# An antibody interface on a nitrite reductase small subunit

A tryptophan, set in a loop between a proline and a histidine, is the landmark of this site on the small subunit of assimilatory nitrite reductase [NAD(P)H] from Nitrospirota. The binder is an antibody Fv that meets it with both chains. All structures and binding effects here, however plausible, are computed rather than measured.

Target: MEGFLCVAKVEEIPPGQVKLVQVNERAIAVFNVDGRFHAIYNECPHEGGPLHKGRLKGHVVSCPWHDLAFDVRNGQGTDGGGYCVGSYDVRVEDGQIFVGGRRRV

Starting Fv: VH: EVQLVQSGAEVKKPGESLKISCKGSGYKSPFFLIGWVRQMPGEGLEWLGIIIYFKGSAKYSPSFQGQVTISVDKSINTAYLHWSSLKASDTAMYFCARKEMRPDAEEPPDDNKEPWGQGTLVTVSS VL: EIQMTQSPSTLSASVGDRVTITCRASQSIEKYVAWYQQKPGKAPKLLIYKASNLQSGVPSRFSASGSGTEFTLTISGLQPDDFATYYCQQQMEAPLAFGQGTKVEIK

Modelled complex:
Amino acid sequence: MEGFLCVAKVEEIPPGQVKLVQVNERAIAVFNVDGRFHAIYNECPHEGGPLHKGRLKGHVVSCPWHDLAFDVRNGQGTDGGGYCVGSYDVRVEDGQIFVGGRRRV
Amino acid sequence: EVQLVQSGAEVKKPGESLKISCKGSGYKSPFFLIGWVRQMPGEGLEWLGIIIYFKGSAKYSPSFQGQVTISVDKSINTAYLHWSSLKASDTAMYFCARKEMRPDAEEPPDDNKEPWGQGTLVTVSS
Amino acid sequence: EIQMTQSPSTLSASVGDRVTITCRASQSIEKYVAWYQQKPGKAPKLLIYKASNLQSGVPSRFSASGSGTEFTLTISGLQPDDFATYYCQQQMEAPLAFGQGTKVEIK
């Protein structure tokens, strides 16, 4: 799969779970929300607060340092402040999870 | 360029209220955190809590939950640490620090330094 | 909560020495650790973030490594300006606990 890296098998990330992976030297958090996989940059905008250690509730993950939260589907902050983490393309083929490039919007 | 200037030393009695300040200058954006750290005389650093400056929401160490309040007044670029009733065990040096937060987490920060205030000595004695 | 245990508490050294300070986390914090320097009566100064990254303006004689639960700060060729107290801090999740500190004193 061109431009994509295999990062995990589907069974490694059960629903409601997250896995930290490395994609081109970037720390990416891969979330399974109800059988759908979403990938975001793992660090909160303050260069800390690893999001893979945050609390996931629905599609929203909260930074473990404070209450700032992000929609894992698009990387956008959920409180209207205009901040974000990057979101990344995800494909699942043959029971394997692939992460591609950062989405442009 | 970002500087944090804390309010002056305080001498108080147990039961009195106190609000100490951390005033910033040189801020280029509202996207940052202010953290508070305590240092009791002759002892190490203790993390008290952190506030999201633009949102005004704070998170506290469980050891300090309910004992102190962190707040901000954005109109004068100032963060506060507030006790409603001081105890002798609150005698310490208190520092504030700023952590920059970028609108896009993968963008390099403009002023990526971590400035600290000079400290405020609070003495609480009978 | 994650506790950080730092050793030694005090370290005596001479200018030019290589010193190593260690910090142990009570559970894995991966690479989410920072190191600070503090001189008496002054605010702490950030030296190292994310286990091994040197903060801008910090001399290259400072270095750090580690992951998981064991972390080290090394000063190669100790200078007079380096006599201070050093703290590690875990930065994985609040409360962002510090180690107890290591005082580096002149021998």

Numbering is sequential along each chain, and antibody residues are marked heavy or light. Each round modifies the best design so far, called the template, and is judged against it.

## Around target His46, Trp65 and His66

Round 1 changes heavy Ile52, a CDR-H2 residue lying against target His66 and Leu68, to Val. Predicted binding is essentially unchanged, and the template stays. Valine reaches both partners, so the extra carbon of isoleucine appears dispensable.

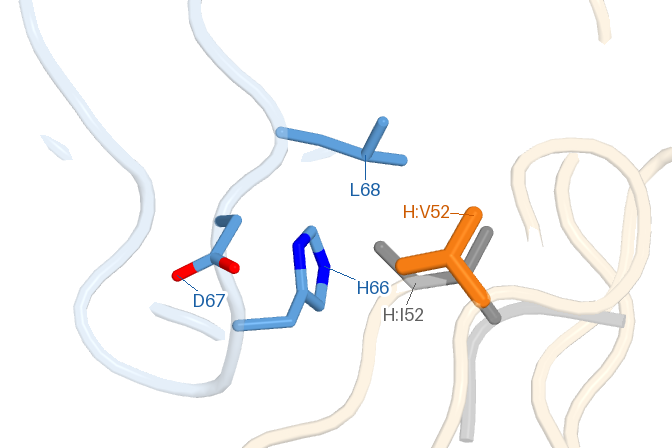
Heavy Ile52 to Val beside target His66, Asp67 and Leu68, with the old side chain gray, the new one orange and target residues blue. Here and below, any dashes link polar atoms that lie close in one sampled model; some don't hold up in repeat predictions, and the text doesn't count them.

Round 2 combines heavy Phe31 to Asp, heavy Ala105 to Lys and light Glu30 to Asp. The phenylalanine grazes target Gly81, and the glutamate hydrogen-bonds to target His52. The alanine, in CDR-H3, nestles against target Tyr41, Pro45 and Val85 and pairs its backbone with Cys84. The set is predicted to weaken binding greatly and is dropped. No reliable pose emerges. A long, charged lysine could crowd the alanine's niche, but its effect is not isolated.

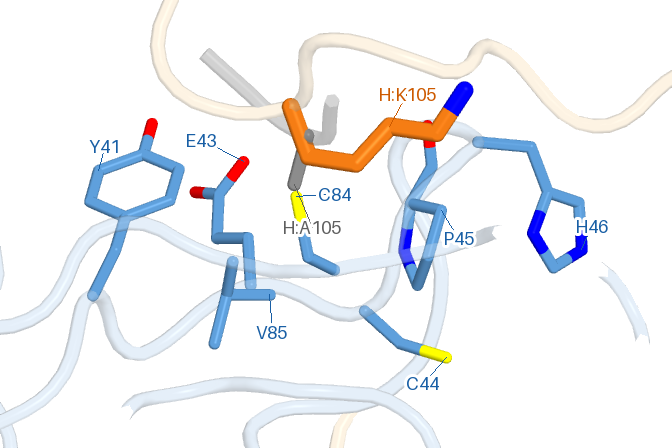
Heavy Ala105 to Lys near target Tyr41, Pro45, Cys84 and Val85.

Round 3 makes two CDR-H3 substitutions, heavy Lys99 to Arg and heavy Pro103 to Arg. The lysine rests on target His46, and the proline makes a backbone hydrogen bond with target Cys84. This design is predicted to bind better and becomes the template. Heavy Arg99 hydrogen-bonds to the backbone of target His46 and also reaches Trp65, while heavy Arg103 preserves the Cys84 bond. Arginine's broad, donor-rich tip may help at position 99, though either substitution could be responsible.

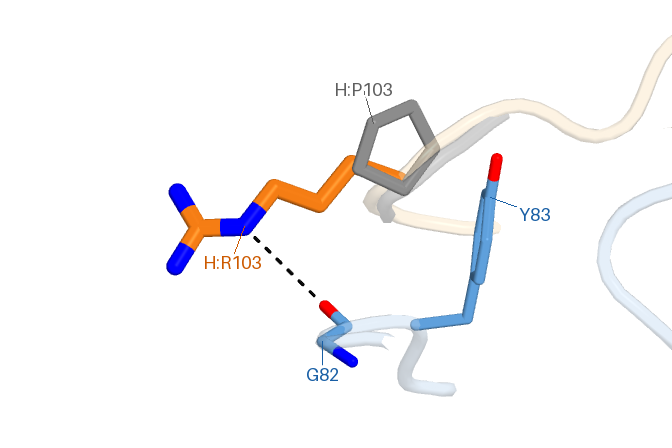
Heavy Pro103 to Arg beside target Gly82 and Tyr83.

In round 4, light Gln91 goes to Asn. This CDR-L3 glutamine lies against target Trp65 and hydrogen-bonds to it through its own backbone. Predicted binding is much weaker, so glutamine stays. Asparagine only brushes the tryptophan, and light Ala94 loses its backbone bond to target Pro64. The shorter side chain probably fails to support the loop against the indole ring.

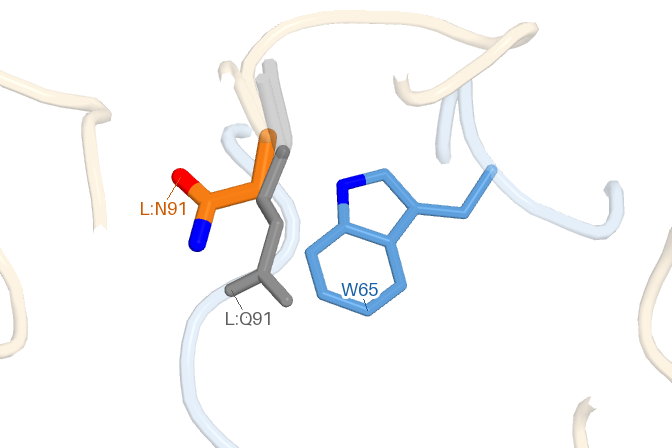
Light Gln91 to Asn beside target Trp65.

## CDR-H3 and the target's charged residues

Round 5 introduces heavy Glu107 to Tyr, heavy Asn112 to Ile and light Val33 to Leu, at positions with no lasting target contact. The combination is predicted to bind worse and is set aside. Heavy Ile112 skims target Glu47 and the other two remain out of contact, which leaves the loss unexplained.

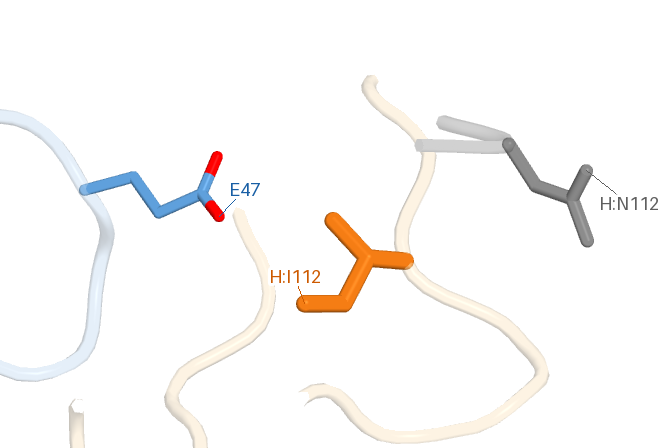
Heavy Asn112 to Ile near target Glu47, with the old binder laid onto the new pose.

Round 6 takes heavy Arg102 to Ile. The arginine hydrogen-bonds to the backbone of target Pro45 and lies along Glu47, forming a salt bridge. The substitution is predicted to weaken binding sharply and is not kept. Only the backbone-to-backbone bond with Pro45 survives at this position, although heavy Lys59 gains a salt bridge to target Asp67. The lost polar contacts may contribute, as may the awkward fit of a β-branched residue in the loop.

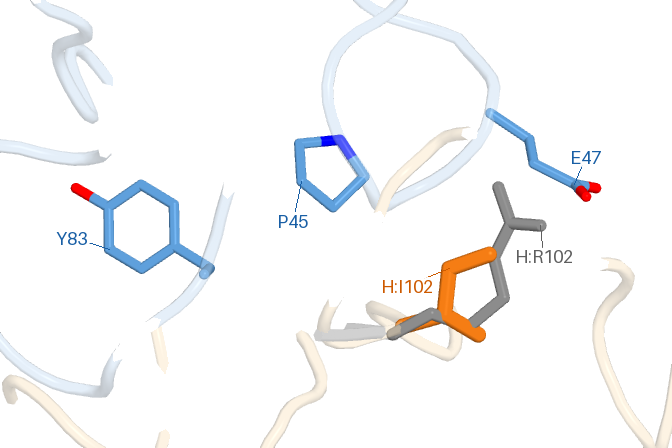
Heavy Arg102 to Ile among target Pro45, Glu47 and Tyr83.

Round 7 joins heavy Glu106 to Gly, heavy Asn112 to Ile and light Glu93 to Val. Heavy Glu106 forms salt bridges with target Arg26 and Arg102, touches Tyr41 and hydrogen-bonds to Tyr88. Heavy Asn112 has no stable partner, and light Glu93 just reaches target Pro64. Together they are predicted to strengthen binding, and all three enter the template.

Heavy Gly106 now bonds through its backbone to target Arg26 and Tyr88, heavy Glu107 takes over the Arg26 salt bridge, and heavy Ala105 adds a backbone bond to target Gly86. Heavy Ile112 settles on target Glu47, and light Val93 on Pro64. Glycine may let the loop lie closer, and valine suits a nonpolar proline ring, but the credit cannot be divided.

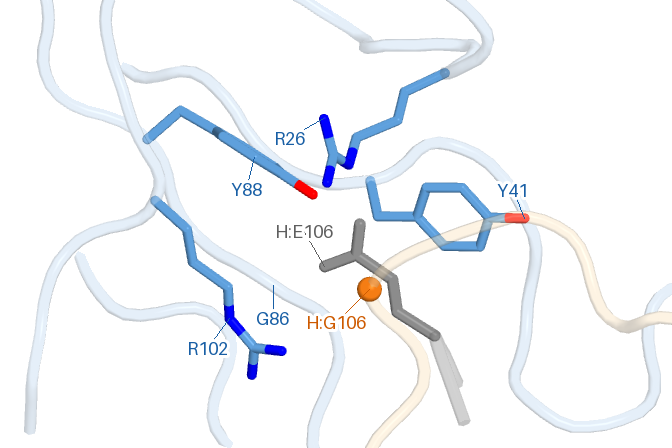
Heavy Glu106 to Gly among target Arg26, Tyr41, Gly86, Tyr88 and Arg102.

## The target's aromatic residues and short helix

Round 8 changes heavy Ile50, which sits against target Trp65 and His66 from CDR-H2, to Asn. The variant is predicted to bind far worse and is discarded. It has no dependable pose, plausibly because a polar amide replaces poorly the hydrocarbon surface that covers these rings.

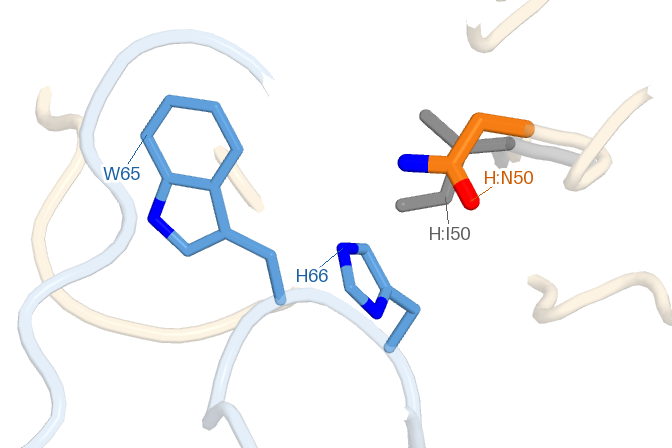
Heavy Ile50 to Asn beside target Trp65 and His66.

Round 9 tests heavy Phe31 to Asp alone. The CDR-H1 phenylalanine makes only glancing contact with target Gly81 and Tyr83. Binding is predicted to strengthen, and the template takes the substitution. Aspartate lies against Tyr83 and hydrogen-bonds to it, while heavy Lys55 and Lys59 both engage target Asp67. A defined polar contact seems more useful here than a loosely placed ring. The loss in round 2 therefore probably came from the accompanying substitutions or the earlier template.

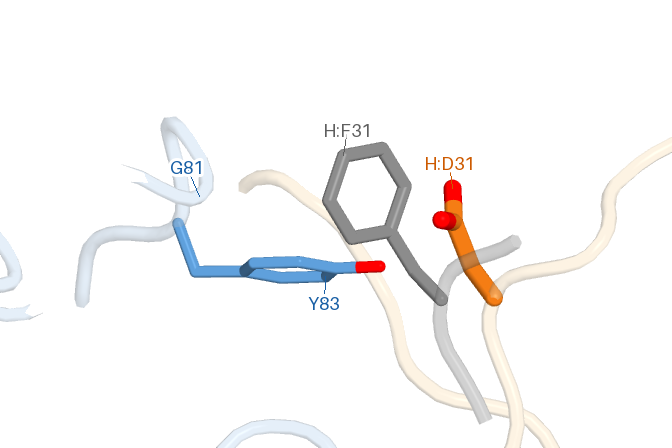
Heavy Phe31 to Asp beside target Gly81 and Tyr83.

Round 10 changes heavy Ile50, still against target Trp65 and His66, to Glu. A large weakening is predicted, so isoleucine remains. Again no trustworthy pose forms. Burying a carboxylate here is probably costly, and both replacements point to a need for nonpolar packing.

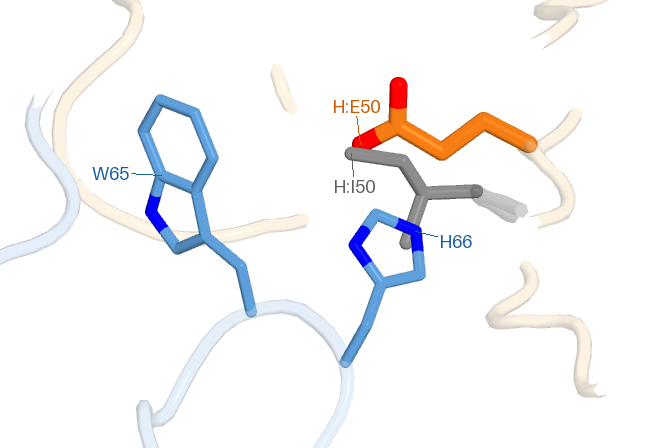
Heavy Ile50 to Glu beside target Trp65 and His66.

In round 11, light Glu30 becomes Asn. From CDR-L1, the glutamate reaches the target's short helix, hydrogen-bonding to His52 and forming a salt bridge with Lys53. This design is predicted to bind much worse and is not retained. Asparagine loses both interactions and merely brushes target Leu20. Charge and reach may both matter, consistent with the shorter aspartate of round 2, though that was not tested alone.

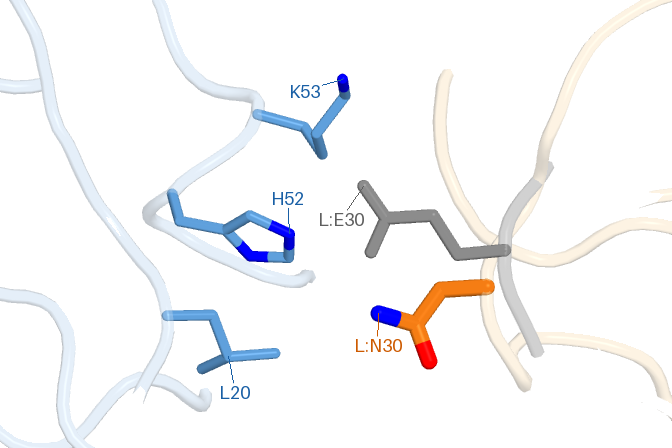
Light Glu30 to Asn near target Leu20, His52 and Lys53.

Round 12 pairs heavy Arg102 to Trp with light Tyr32 to Phe. The arginine engages target Pro45 and Glu47, and the tyrosine rests on target Pro50 and His52. The pair is predicted to weaken binding severely, leaving the template as it was. No credible pose is available to show whether the bulky indole, the missing hydroxyl or both are responsible.

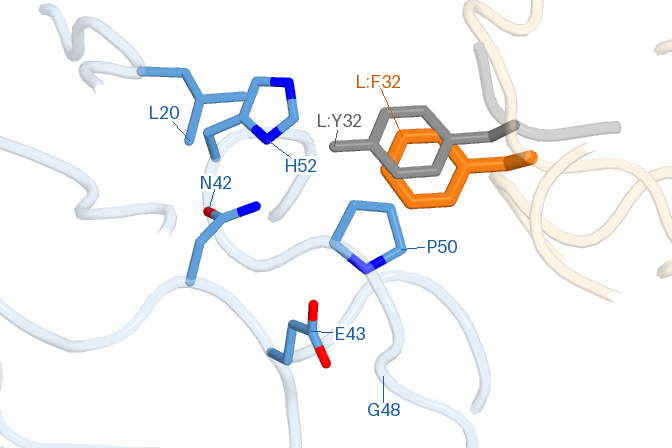
Light Tyr32 to Phe near target Asn42, Glu43, Pro50 and His52.

## CDR-H3 and the neighboring loops

Round 13 combines heavy Arg102 to Leu with heavy Pro108 to Ile. The arginine holds target Pro45 and Glu47, while the proline leans on target Tyr41. The variant is predicted to bind about as well as the template, which is retained. Heavy Leu102 makes no persistent contact, heavy Ile108 lies against target Arg26, and contacts shift in CDR-H1 and CDR-H2. The Glu47 salt bridge is thus not indispensable in this setting. Leucine may fit the loop better than isoleucine or tryptophan, or the second substitution may compensate.

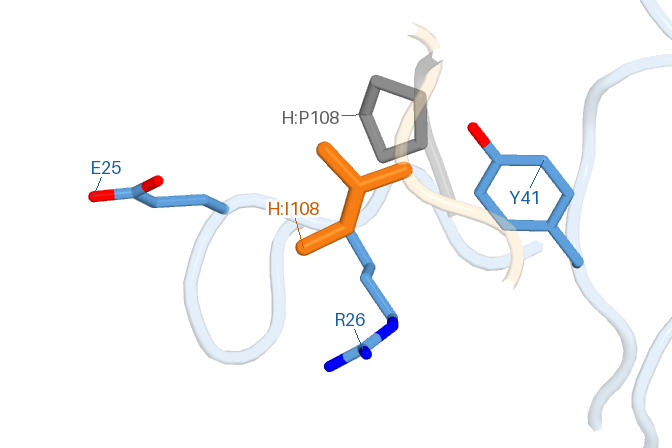
Heavy Pro108 to Ile near target Glu25, Arg26 and Tyr41.

Round 14 changes heavy Leu33, which covers target His46 from CDR-H1, to Ser. Weaker binding is predicted, and leucine stays. Serine scarcely reaches the histidine, probably leaving a gap, and heavy Glu107 loses its salt bridge to target Arg26.

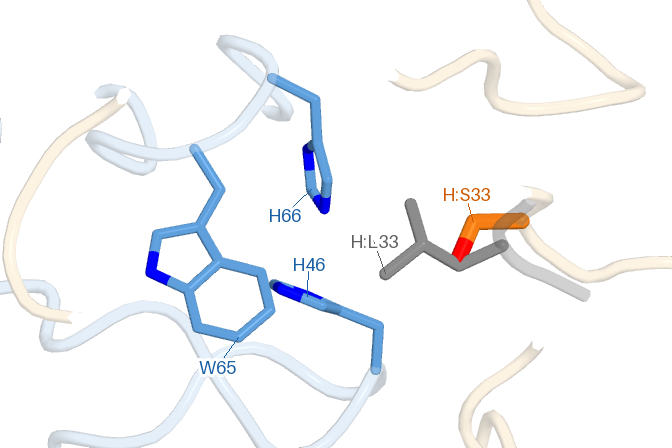
Heavy Leu33 to Ser near target His46, Trp65 and His66.

Round 15 brings heavy Ala105 to Val, heavy Gly106 to Arg and light Met92 to Leu. The alanine touches target Tyr41 and Pro45 and makes backbone bonds with Cys84 and Gly86. The glycine bonds to target Arg26 and Tyr88, and the methionine lies along target Lys53. The set is predicted to bind worse and is dropped. All these contacts persist, so they do not explain the result. Loop strain or added positive charge near the target's arginines is possible.

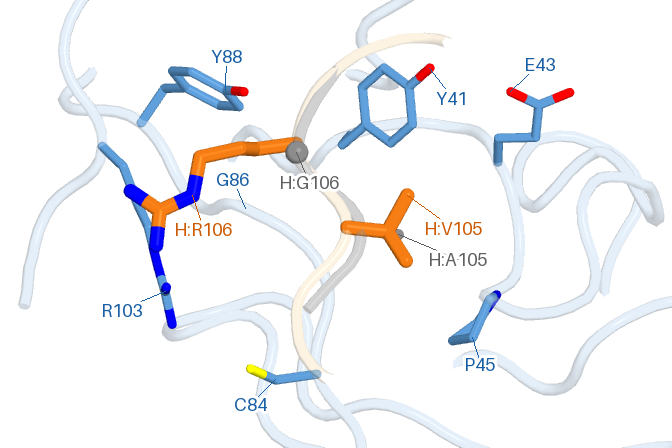
Heavy Ala105 to Val and heavy Gly106 to Arg near target Tyr41, Pro45, Cys84, Gly86 and Tyr88.

In round 16, heavy Asp104 goes to Tyr. The aspartate touches target Cys84 and forms a salt bridge with target Arg102. Predicted binding hardly moves, and the template is unchanged. Tyrosine spreads over target Cys84, Gly86 and Arg102 and hydrogen-bonds to the arginine, which may offset the lost charge pair.

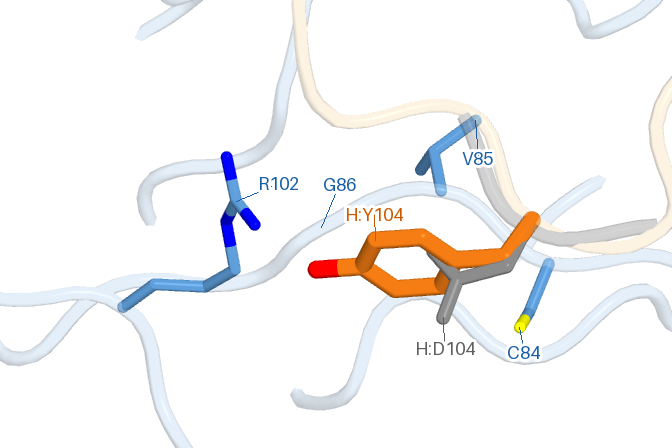
Heavy Asp104 to Tyr beside target Cys84, Val85, Gly86 and Arg102.

Round 17 combines heavy Ile52 to Arg, heavy Arg99 to Leu and light Gln91 to Phe. The isoleucine contacts target His66 and Leu68, the arginine now bonds to the backbone of target Glu47, and the glutamine holds target Trp65. The combination is predicted to weaken binding greatly and is rejected. Heavy Arg52 trades its packing for a salt bridge with target Asp79, heavy Leu99 touches Trp65 but loses the hydrogen bond, and light Phe91 keeps the glutamine's contacts. Heavy Asp31 and Phe54 also lose interactions. The heavy-chain changes look the likelier cause, but neither is isolated.

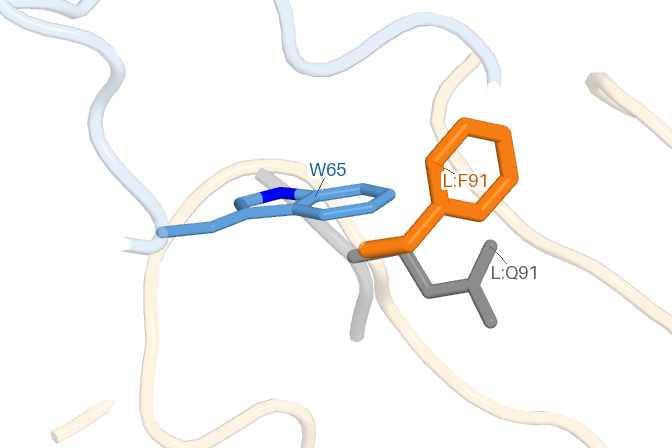
Light Gln91 to Phe beside target Trp65.

Round 18 changes light Val93, which rests on target Pro64, to Lys. This variant is predicted to bind far worse, so valine stays. Lysine still touches Pro64, but heavy Arg102 loses target Glu47 and heavy Lys55 loses its bond to target Asp67. Repulsion from nearby target Lys53 might shift the pose, though the local contact does not explain the loss.

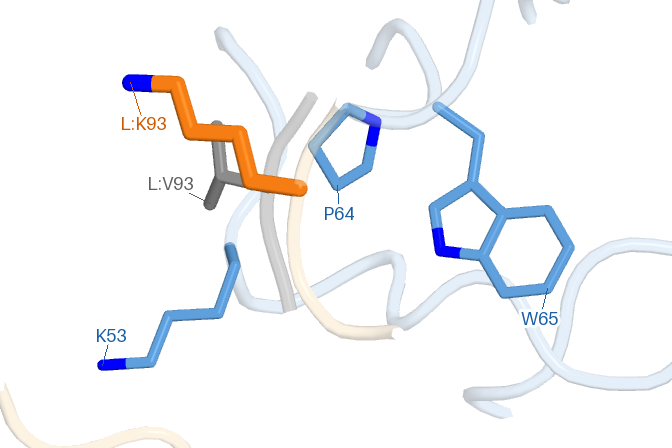
Light Val93 to Lys near target Lys53, Pro64 and Trp65.

## The whole interface

The best design is the round 9 template, which has a confidently modelled interface and is predicted to bind far better than the starting Fv. It carries heavy Phe31 to Asp, Lys99 to Arg, Pro103 to Arg, Glu106 to Gly and Asn112 to Ile, plus light Glu93 to Val.

Final Fv: VH: EVQLVQSGAEVKKPGESLKISCKGSGYKSPDFLIGWVRQMPGEGLEWLGIIIYFKGSAKYSPSFQGQVTISVDKSINTAYLHWSSLKASDTAMYFCARREMRRDAGEPPDDIKEPWGQGTLVTVSS VL: EIQMTQSPSTLSASVGDRVTITCRASQSIEKYVAWYQQKPGKAPKLLIYKASNLQSGVPSRFSASGSGTEFTLTISGLQPDDFATYYCQQQMVAPLAFGQGTKVEIK

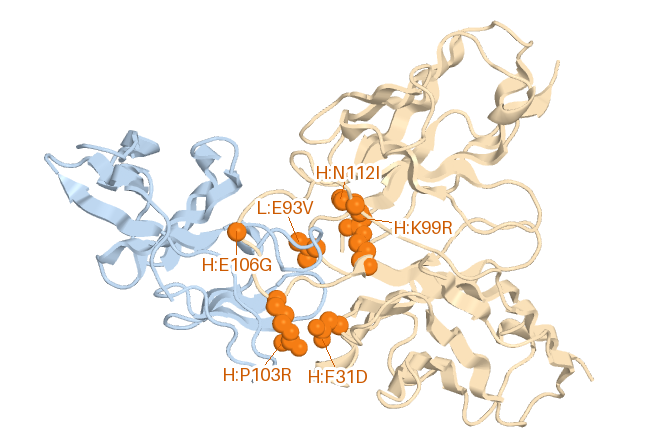
The final complex, with the target pale blue, the binder pale orange and side chains that differ from the start as orange spheres.

The predictions favor close, largely nonpolar cover for target Trp65, His66 and His46. This means isoleucine at heavy 50, leucine at heavy 33, isoleucine or valine at heavy 52, and a side chain with glutamine's reach at light 91. Around this core, they favor aspartate at heavy 31 for target Tyr83, glutamate at light 30 for target His52 and Lys53, and valine at light 93 for target Pro64.

CDR-H3 binds extensively through its backbone. The favored loop has small residues at heavy 105 and 106 and arginines at heavy 99 and 103, although these were tested only in combinations. Arginine at heavy 102 suits target Glu47 without being essential in every setting, and heavy 104 accepts aspartate or tyrosine. The models argue against polar or charged residues at heavy 50, shortened side chains at heavy 33 or light 91, asparagine at light 30, isoleucine at heavy 102 and lysine at light 93.